Engineer: The starting design is a 66-residue minibinder against a response regulator transcription factor from Micrococcales, possibly just one domain of it.

Target: MARSRFRWAQALLGAGDRNAAEIEAAQALEEAEAMGAAPLAEAVRALGRRGRLDLPGVRRSTTAVLTEREEEVLLLVAQGLTNRQIGERLFISGKTVSVHVSNVLAKLGASGRAEAVSLAHQRGLLEV

Starting binder: SDEDEEARRIRKGVIRIFRRVMREAGRGMSPEEIFREFKRQVNKYLNEDLEDEDVRDLFNGAARRQ

How does it sit?

Analyst: All structures and binding outcomes here are computed, not measured. The binder's first and third helices flank the target helix running from Lys95 to Lys107. On the first, binder Glu3 forms a salt bridge with target Arg113, while Ala7, Ile10, Arg11 and Val14 line the target helix. On the third, binder Asp54 pairs with target Arg69, Asp57 hydrogen-bonds to Thr67, and Leu58 rests against Val99. From a binder loop, Glu48 hydrogen-bonds to target Ser93 and Thr96.

Engineer: What does the first trial, N43Y/D57N/G61A, do?

Analyst: Predicted affinity decreases, and the binder cannot be placed reliably. Binder Asp57 had touched target Thr67 and His100, and Gly61 had grazed Asn103. Removing the charge or adding a methyl group there may disturb the fit, but the mutations cannot be separated.

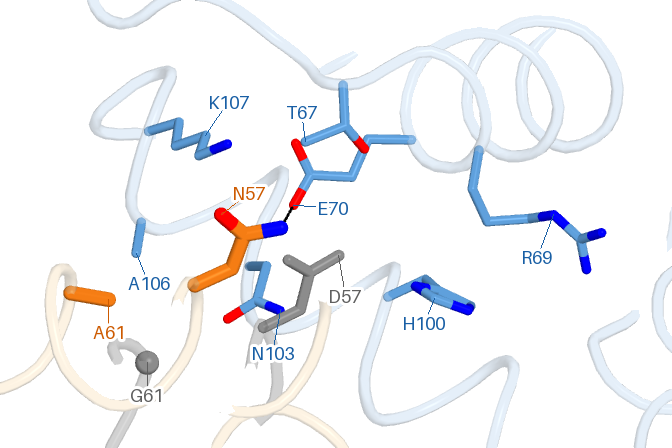
D57N and G61A near target Thr67, His100 and Asn103, with old side chains gray, new ones orange and target residues blue. The close-ups each come from a single predicted structure, whose polar contacts are dashed; the text goes by what most predictions agree on, which may be fewer bonds.

Engineer: And A7H/E48T?

Analyst: This also decreases predicted affinity, leaving the pose uncertain. Threonine may be too short to reproduce binder Glu48's bonds to target Ser93 and Thr96, or histidine may fit poorly where Ala7 met target Ser98.

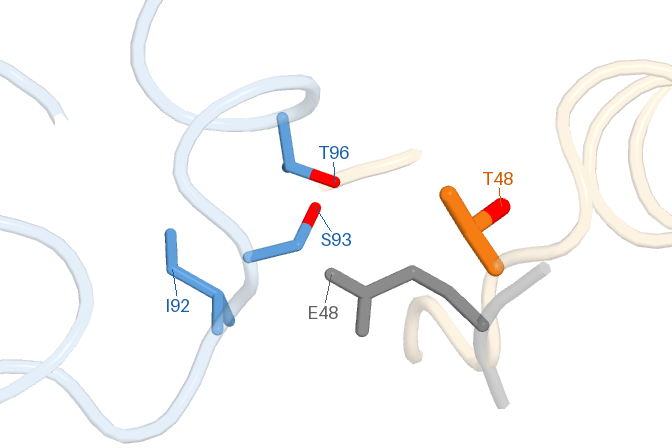
E48T, laid onto the earlier pose, beside target Ile92, Ser93 and Thr96.

Engineer: What about E3D/R27K/L50V?

Analyst: Predicted affinity is essentially unchanged, so the parent sequence stays. Binder Asp3 keeps the bond to target Asn83's backbone but loses the Arg113 salt bridge, and the smaller Val50 only brushes Thr96. As the pose shifts, binder Asp54 settles against Thr96, perhaps compensating.

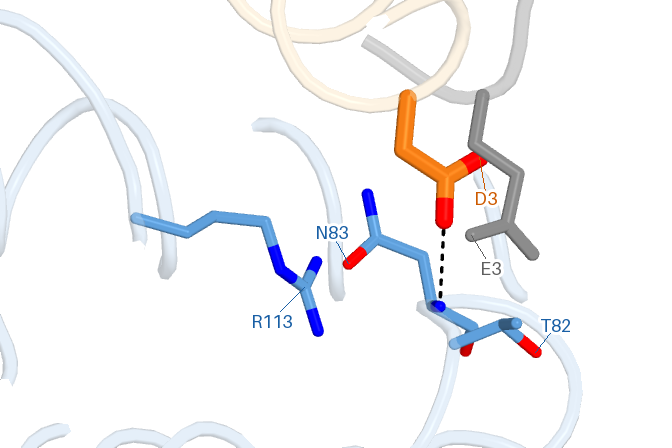
E3D beside target Thr82, Asn83 and Arg113.

Engineer: How does R11K/E48D/A63Q fare?

Analyst: Predicted affinity increases greatly, and this becomes the parent sequence. Binder Lys11 meets target Ser102 and Asn103 as arginine did, and Gln63 has no lasting contact. Asp48 keeps the bonds to target Ser93 and Thr96 and adds contact with Ile92, while binder Leu46's backbone now bonds to Ser93. The shorter acid may draw the loop closer, though this trial alone cannot assign the credit.

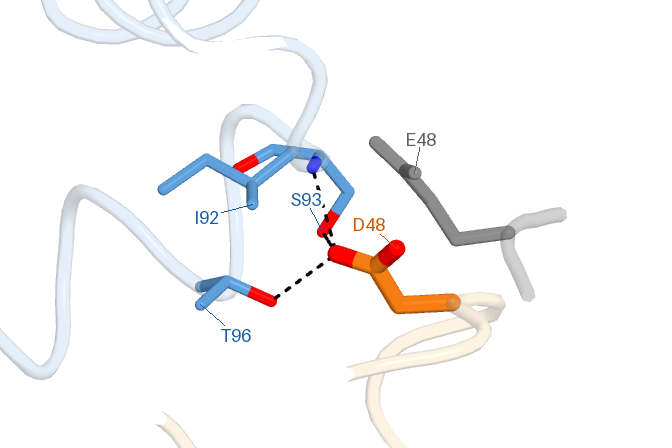
E48D beside target Ile92, Ser93 and Thr96.

Engineer: What happens with D48E/Q63A?

Analyst: There is a large decrease in predicted affinity. Binder Glu48 still bonds to target Ser93's backbone, but not to the Ser93 and Thr96 side chains. Binder Leu46 loses its bond to Ser93 and its contact with Thr96. Lys11 is still present, so it appears insufficient to sustain the earlier gain.

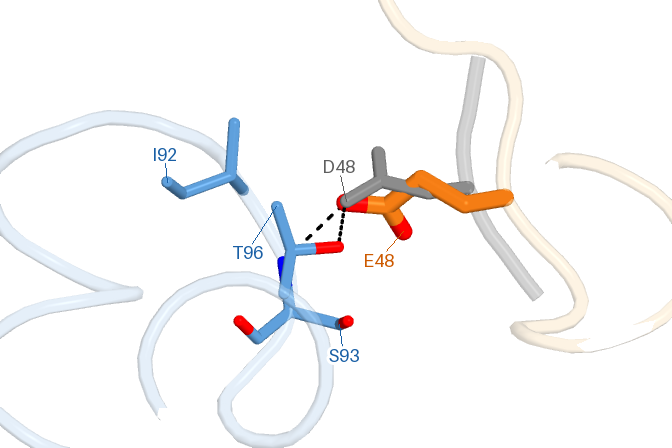
D48E beside target Ile92, Ser93 and Thr96.

Engineer: And G26A/Q63A?

Analyst: Predicted affinity holds about level, and the parent sequence is kept. Neither binder position touches the target consistently, before or after. Since Q63A is tolerated here, D48E is the likely cause of the previous drop.

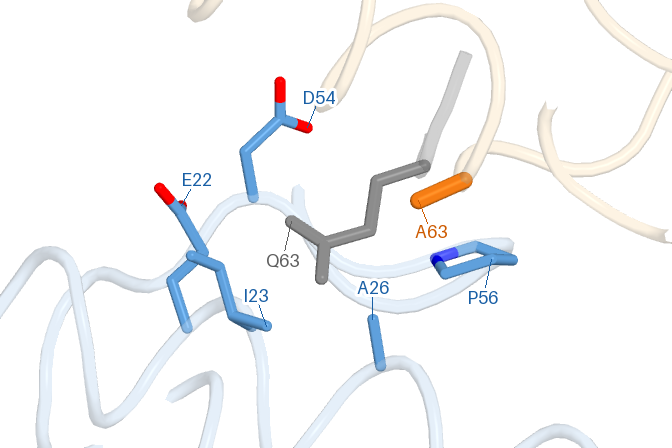
Q63A with target Glu22, Ile23, Ala26, Asp54 and Pro56.

Engineer: What comes of I10Y/P31W/D57Y?

Analyst: Predicted affinity decreases sharply. Binder Tyr10 reaches target Ser98 as well as Lys95, and Trp31 finds no steady partner. Tyr57 lies against target Thr67 and Arg69, but gives up aspartate's Thr67 hydrogen bond and His100 contact. Binder Asp54 also loses its bond to His100. Aromatic bulk seems a poor substitute for these polar interactions.

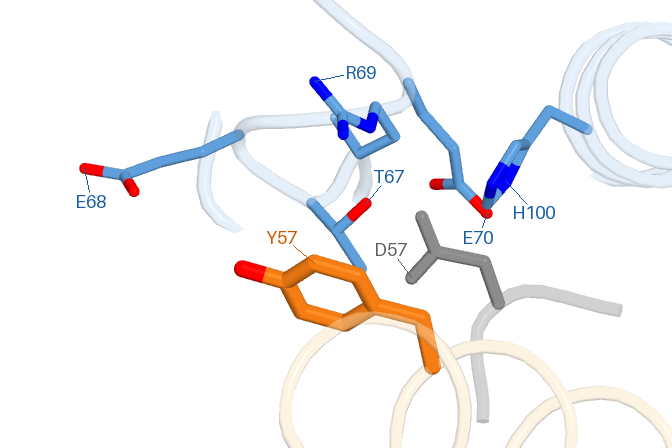
D57Y among target Thr67, Arg69, Glu70 and His100.

Engineer: How about I10Q/L58Y/R65V?

Analyst: A steep decrease in predicted affinity follows, with no dependable pose. Binder Ile10 had leaned on target Lys95, and Leu58 on Val99 and His100, while Arg65 had no steady contact. Polar glutamine or a larger ring could spoil that nonpolar packing.

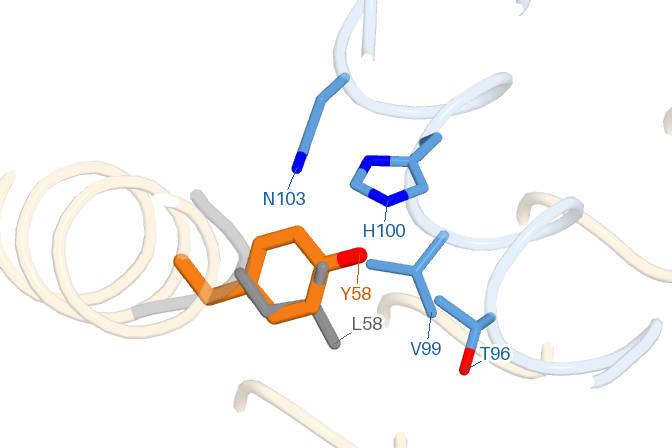
L58Y near target Thr96, Val99, His100 and Asn103.

Engineer: What does E3S/D48N give?

Analyst: Predicted affinity decreases greatly, and the binder's placement is unclear. Serine cannot form binder Glu3's salt bridge with target Arg113. Asparagine matches Asp48 in size, but its neutral amide may accept hydrogen bonds from target Ser93 and Thr96 less well. Either could contribute.

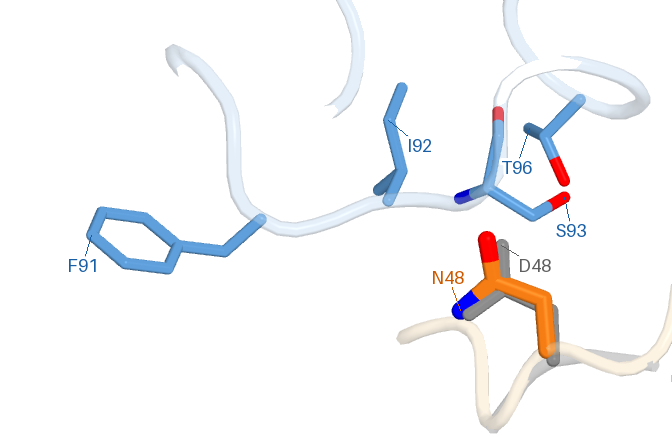
D48N, laid onto the earlier pose, beside target Ile92, Ser93 and Thr96.

Engineer: And M29A/D57S/Q63L?

Analyst: The decrease in predicted affinity is large. Binder Ser57 only skims target Thr67, Glu70, His100 and Asn103, without aspartate's hydrogen bond. Binder positions 29 and 63 stay out of steady contact. Aspartate's fit may therefore outweigh any repulsion from target Glu70.

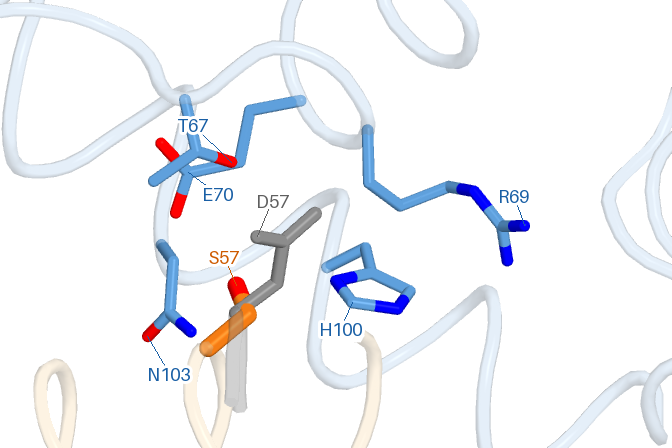
D57S among target Thr67, Glu70, His100 and Asn103.

Engineer: Where does A25L/L46F/R65Y land?

Analyst: Predicted affinity decreases substantially, and no trustworthy pose emerges. Of these binder positions, only Leu46 had steady contacts, with target Ser93, Lys95 and Thr96. Phenylalanine may crowd that spot, although the other mutations could affect the binder's fold.

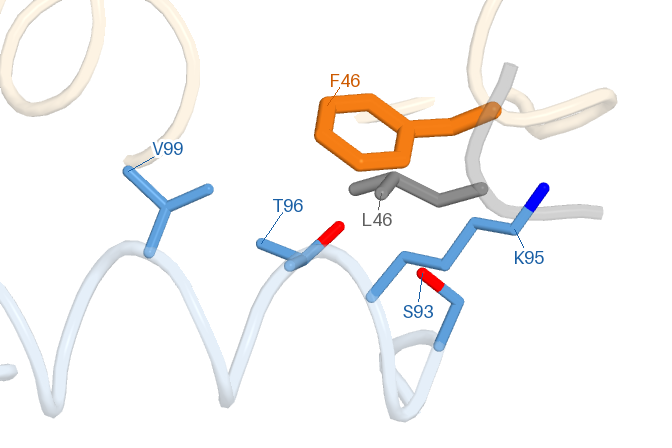
L46F near target Ser93, Lys95, Thr96 and Val99.

Engineer: What about I10P/D48S/Q63N?

Analyst: It brings a large decrease in predicted affinity and an unresolved pose. Proline lacks the backbone hydrogen a helix needs, so it may distort the binder where Ile10 met target Lys95. Serine also removes the carboxylate that engaged target Ser93 and Thr96.

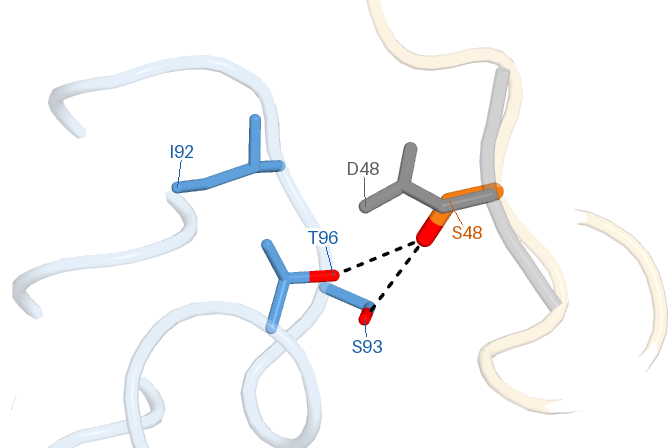
D48S beside target Ile92, Ser93 and Thr96.

Engineer: How does A7Q/Q63L do?

Analyst: Predicted affinity increases, making this the parent sequence. Binder Ala7 had touched only target Ser98, whereas Gln7 stretches across Ser98, Val101 and Ser102. Binder Glu3 gains a hydrogen bond to target Asn83 and leaves Thr82. Leu63 has no lasting contact, so the wider coverage by glutamine is the likelier explanation, though it is not tested alone.

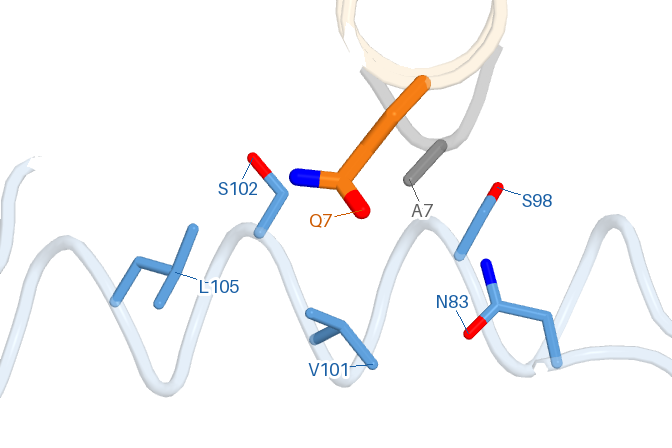
A7Q near target Ser98, Val101 and Ser102.

Engineer: And D48E/R56M/L63A?

Analyst: Predicted affinity decreases markedly. Binder Glu48 again loses the bonds to the target's Ser93 and Thr96 side chains, and binder Leu46's backbone lets go of Ser93. The other mutated positions have no steady contacts. The repeated pattern suggests that glutamate's extra methylene misplaces the loop.

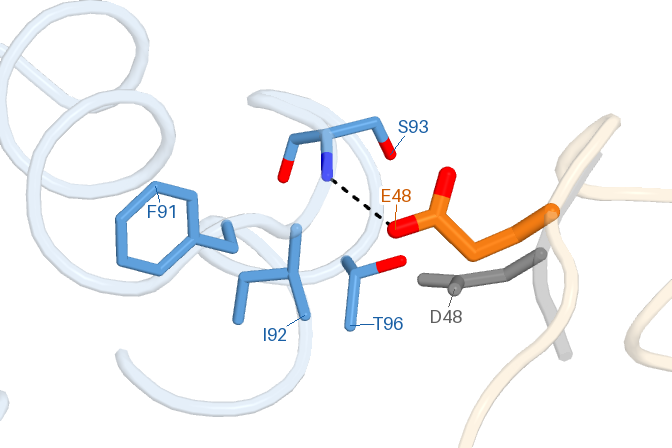
D48E beside target Phe91, Ile92, Ser93 and Thr96.

Engineer: What is the effect of G28A/P31F/F59L?

Analyst: Predicted affinity decreases. None of these binder positions had a steady contact, and Phe31 now touches target Leu12 and Ala15, outside the main site. The pose shifts, but the contacts do not explain the loss.

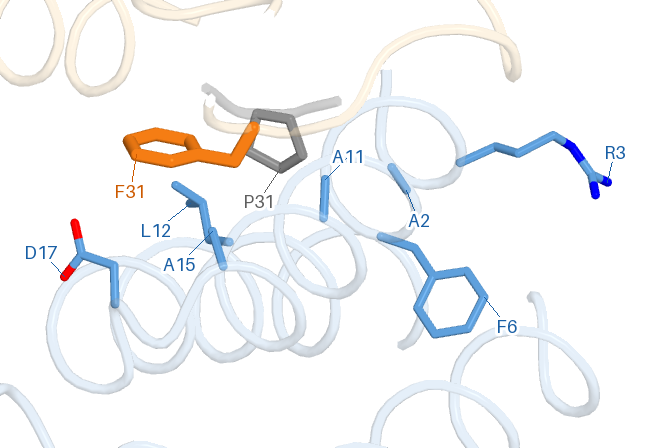
P31F near target Phe6, Ala11, Leu12 and Ala15.

Engineer: What about E3N/E33Q/D57Q?

Analyst: Predicted affinity decreases by a wide margin, and the pose becomes unreliable. Three binder acids turn into neutral amides. Glu3 had engaged target Asn83 and Arg113, and Asp57 had engaged Thr67 and His100, making them likelier causes than Glu33, which had no steady partner.

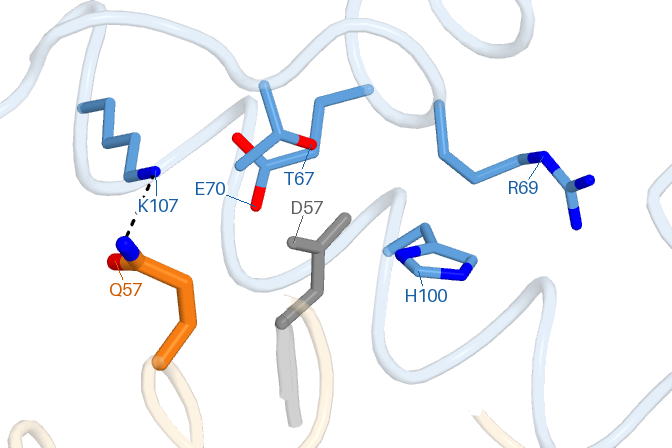
D57Q among target Thr67, Arg69, Glu70 and His100.

Engineer: Which design is best overall?

Analyst: The one carrying A7Q/R11K/E48D/A63L relative to the start. Its predicted affinity is far higher, and its interface is modelled with confidence.

Final binder: SDEDEEQRRIKKGVIRIFRRVMREAGRGMSPEEIFREFKRQVNKYLNDDLEDEDVRDLFNGALRRQ

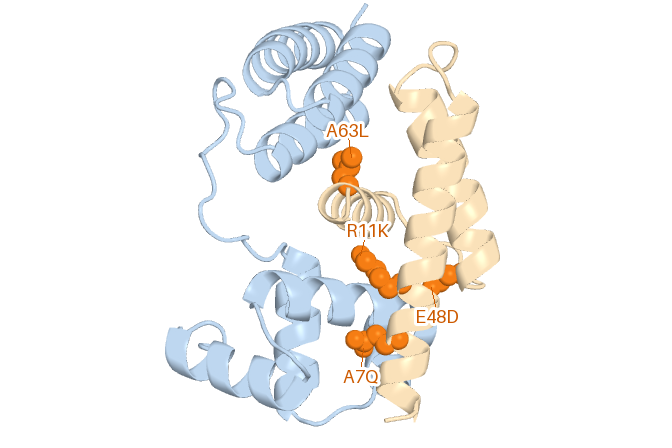
The final complex, with the target pale blue, the binder pale orange and side chains that differ from the start as orange spheres.

Engineer: So what does this target want from a binder?

Analyst: Most clearly, the predictions favor aspartate at binder position 48, bonding to target Ser93 and Thr96, with Leu46's backbone also holding Ser93. They favor keeping binder Asp54 against target Arg69 and His100, and Asp57 against Thr67. Position 3 suits an acid near target Asn83, with glutamate also reaching Arg113.

Along the target helix, the favored design places Gln7 across target Ser98, Val101 and Ser102, and Lys11 by Asn103. Binder Ile10, Val14, Leu46, Leu50 and Leu58 supply aliphatic packing, while position 63 makes no steady contact.

The predictions argue against lengthening or neutralizing binder Asp48, replacing Asp57, putting aromatic rings at 46 or 58, and placing proline in the first helix. Because these mutations all arrive with others, the warnings are inferences, firmest for the length of the side chain at 48.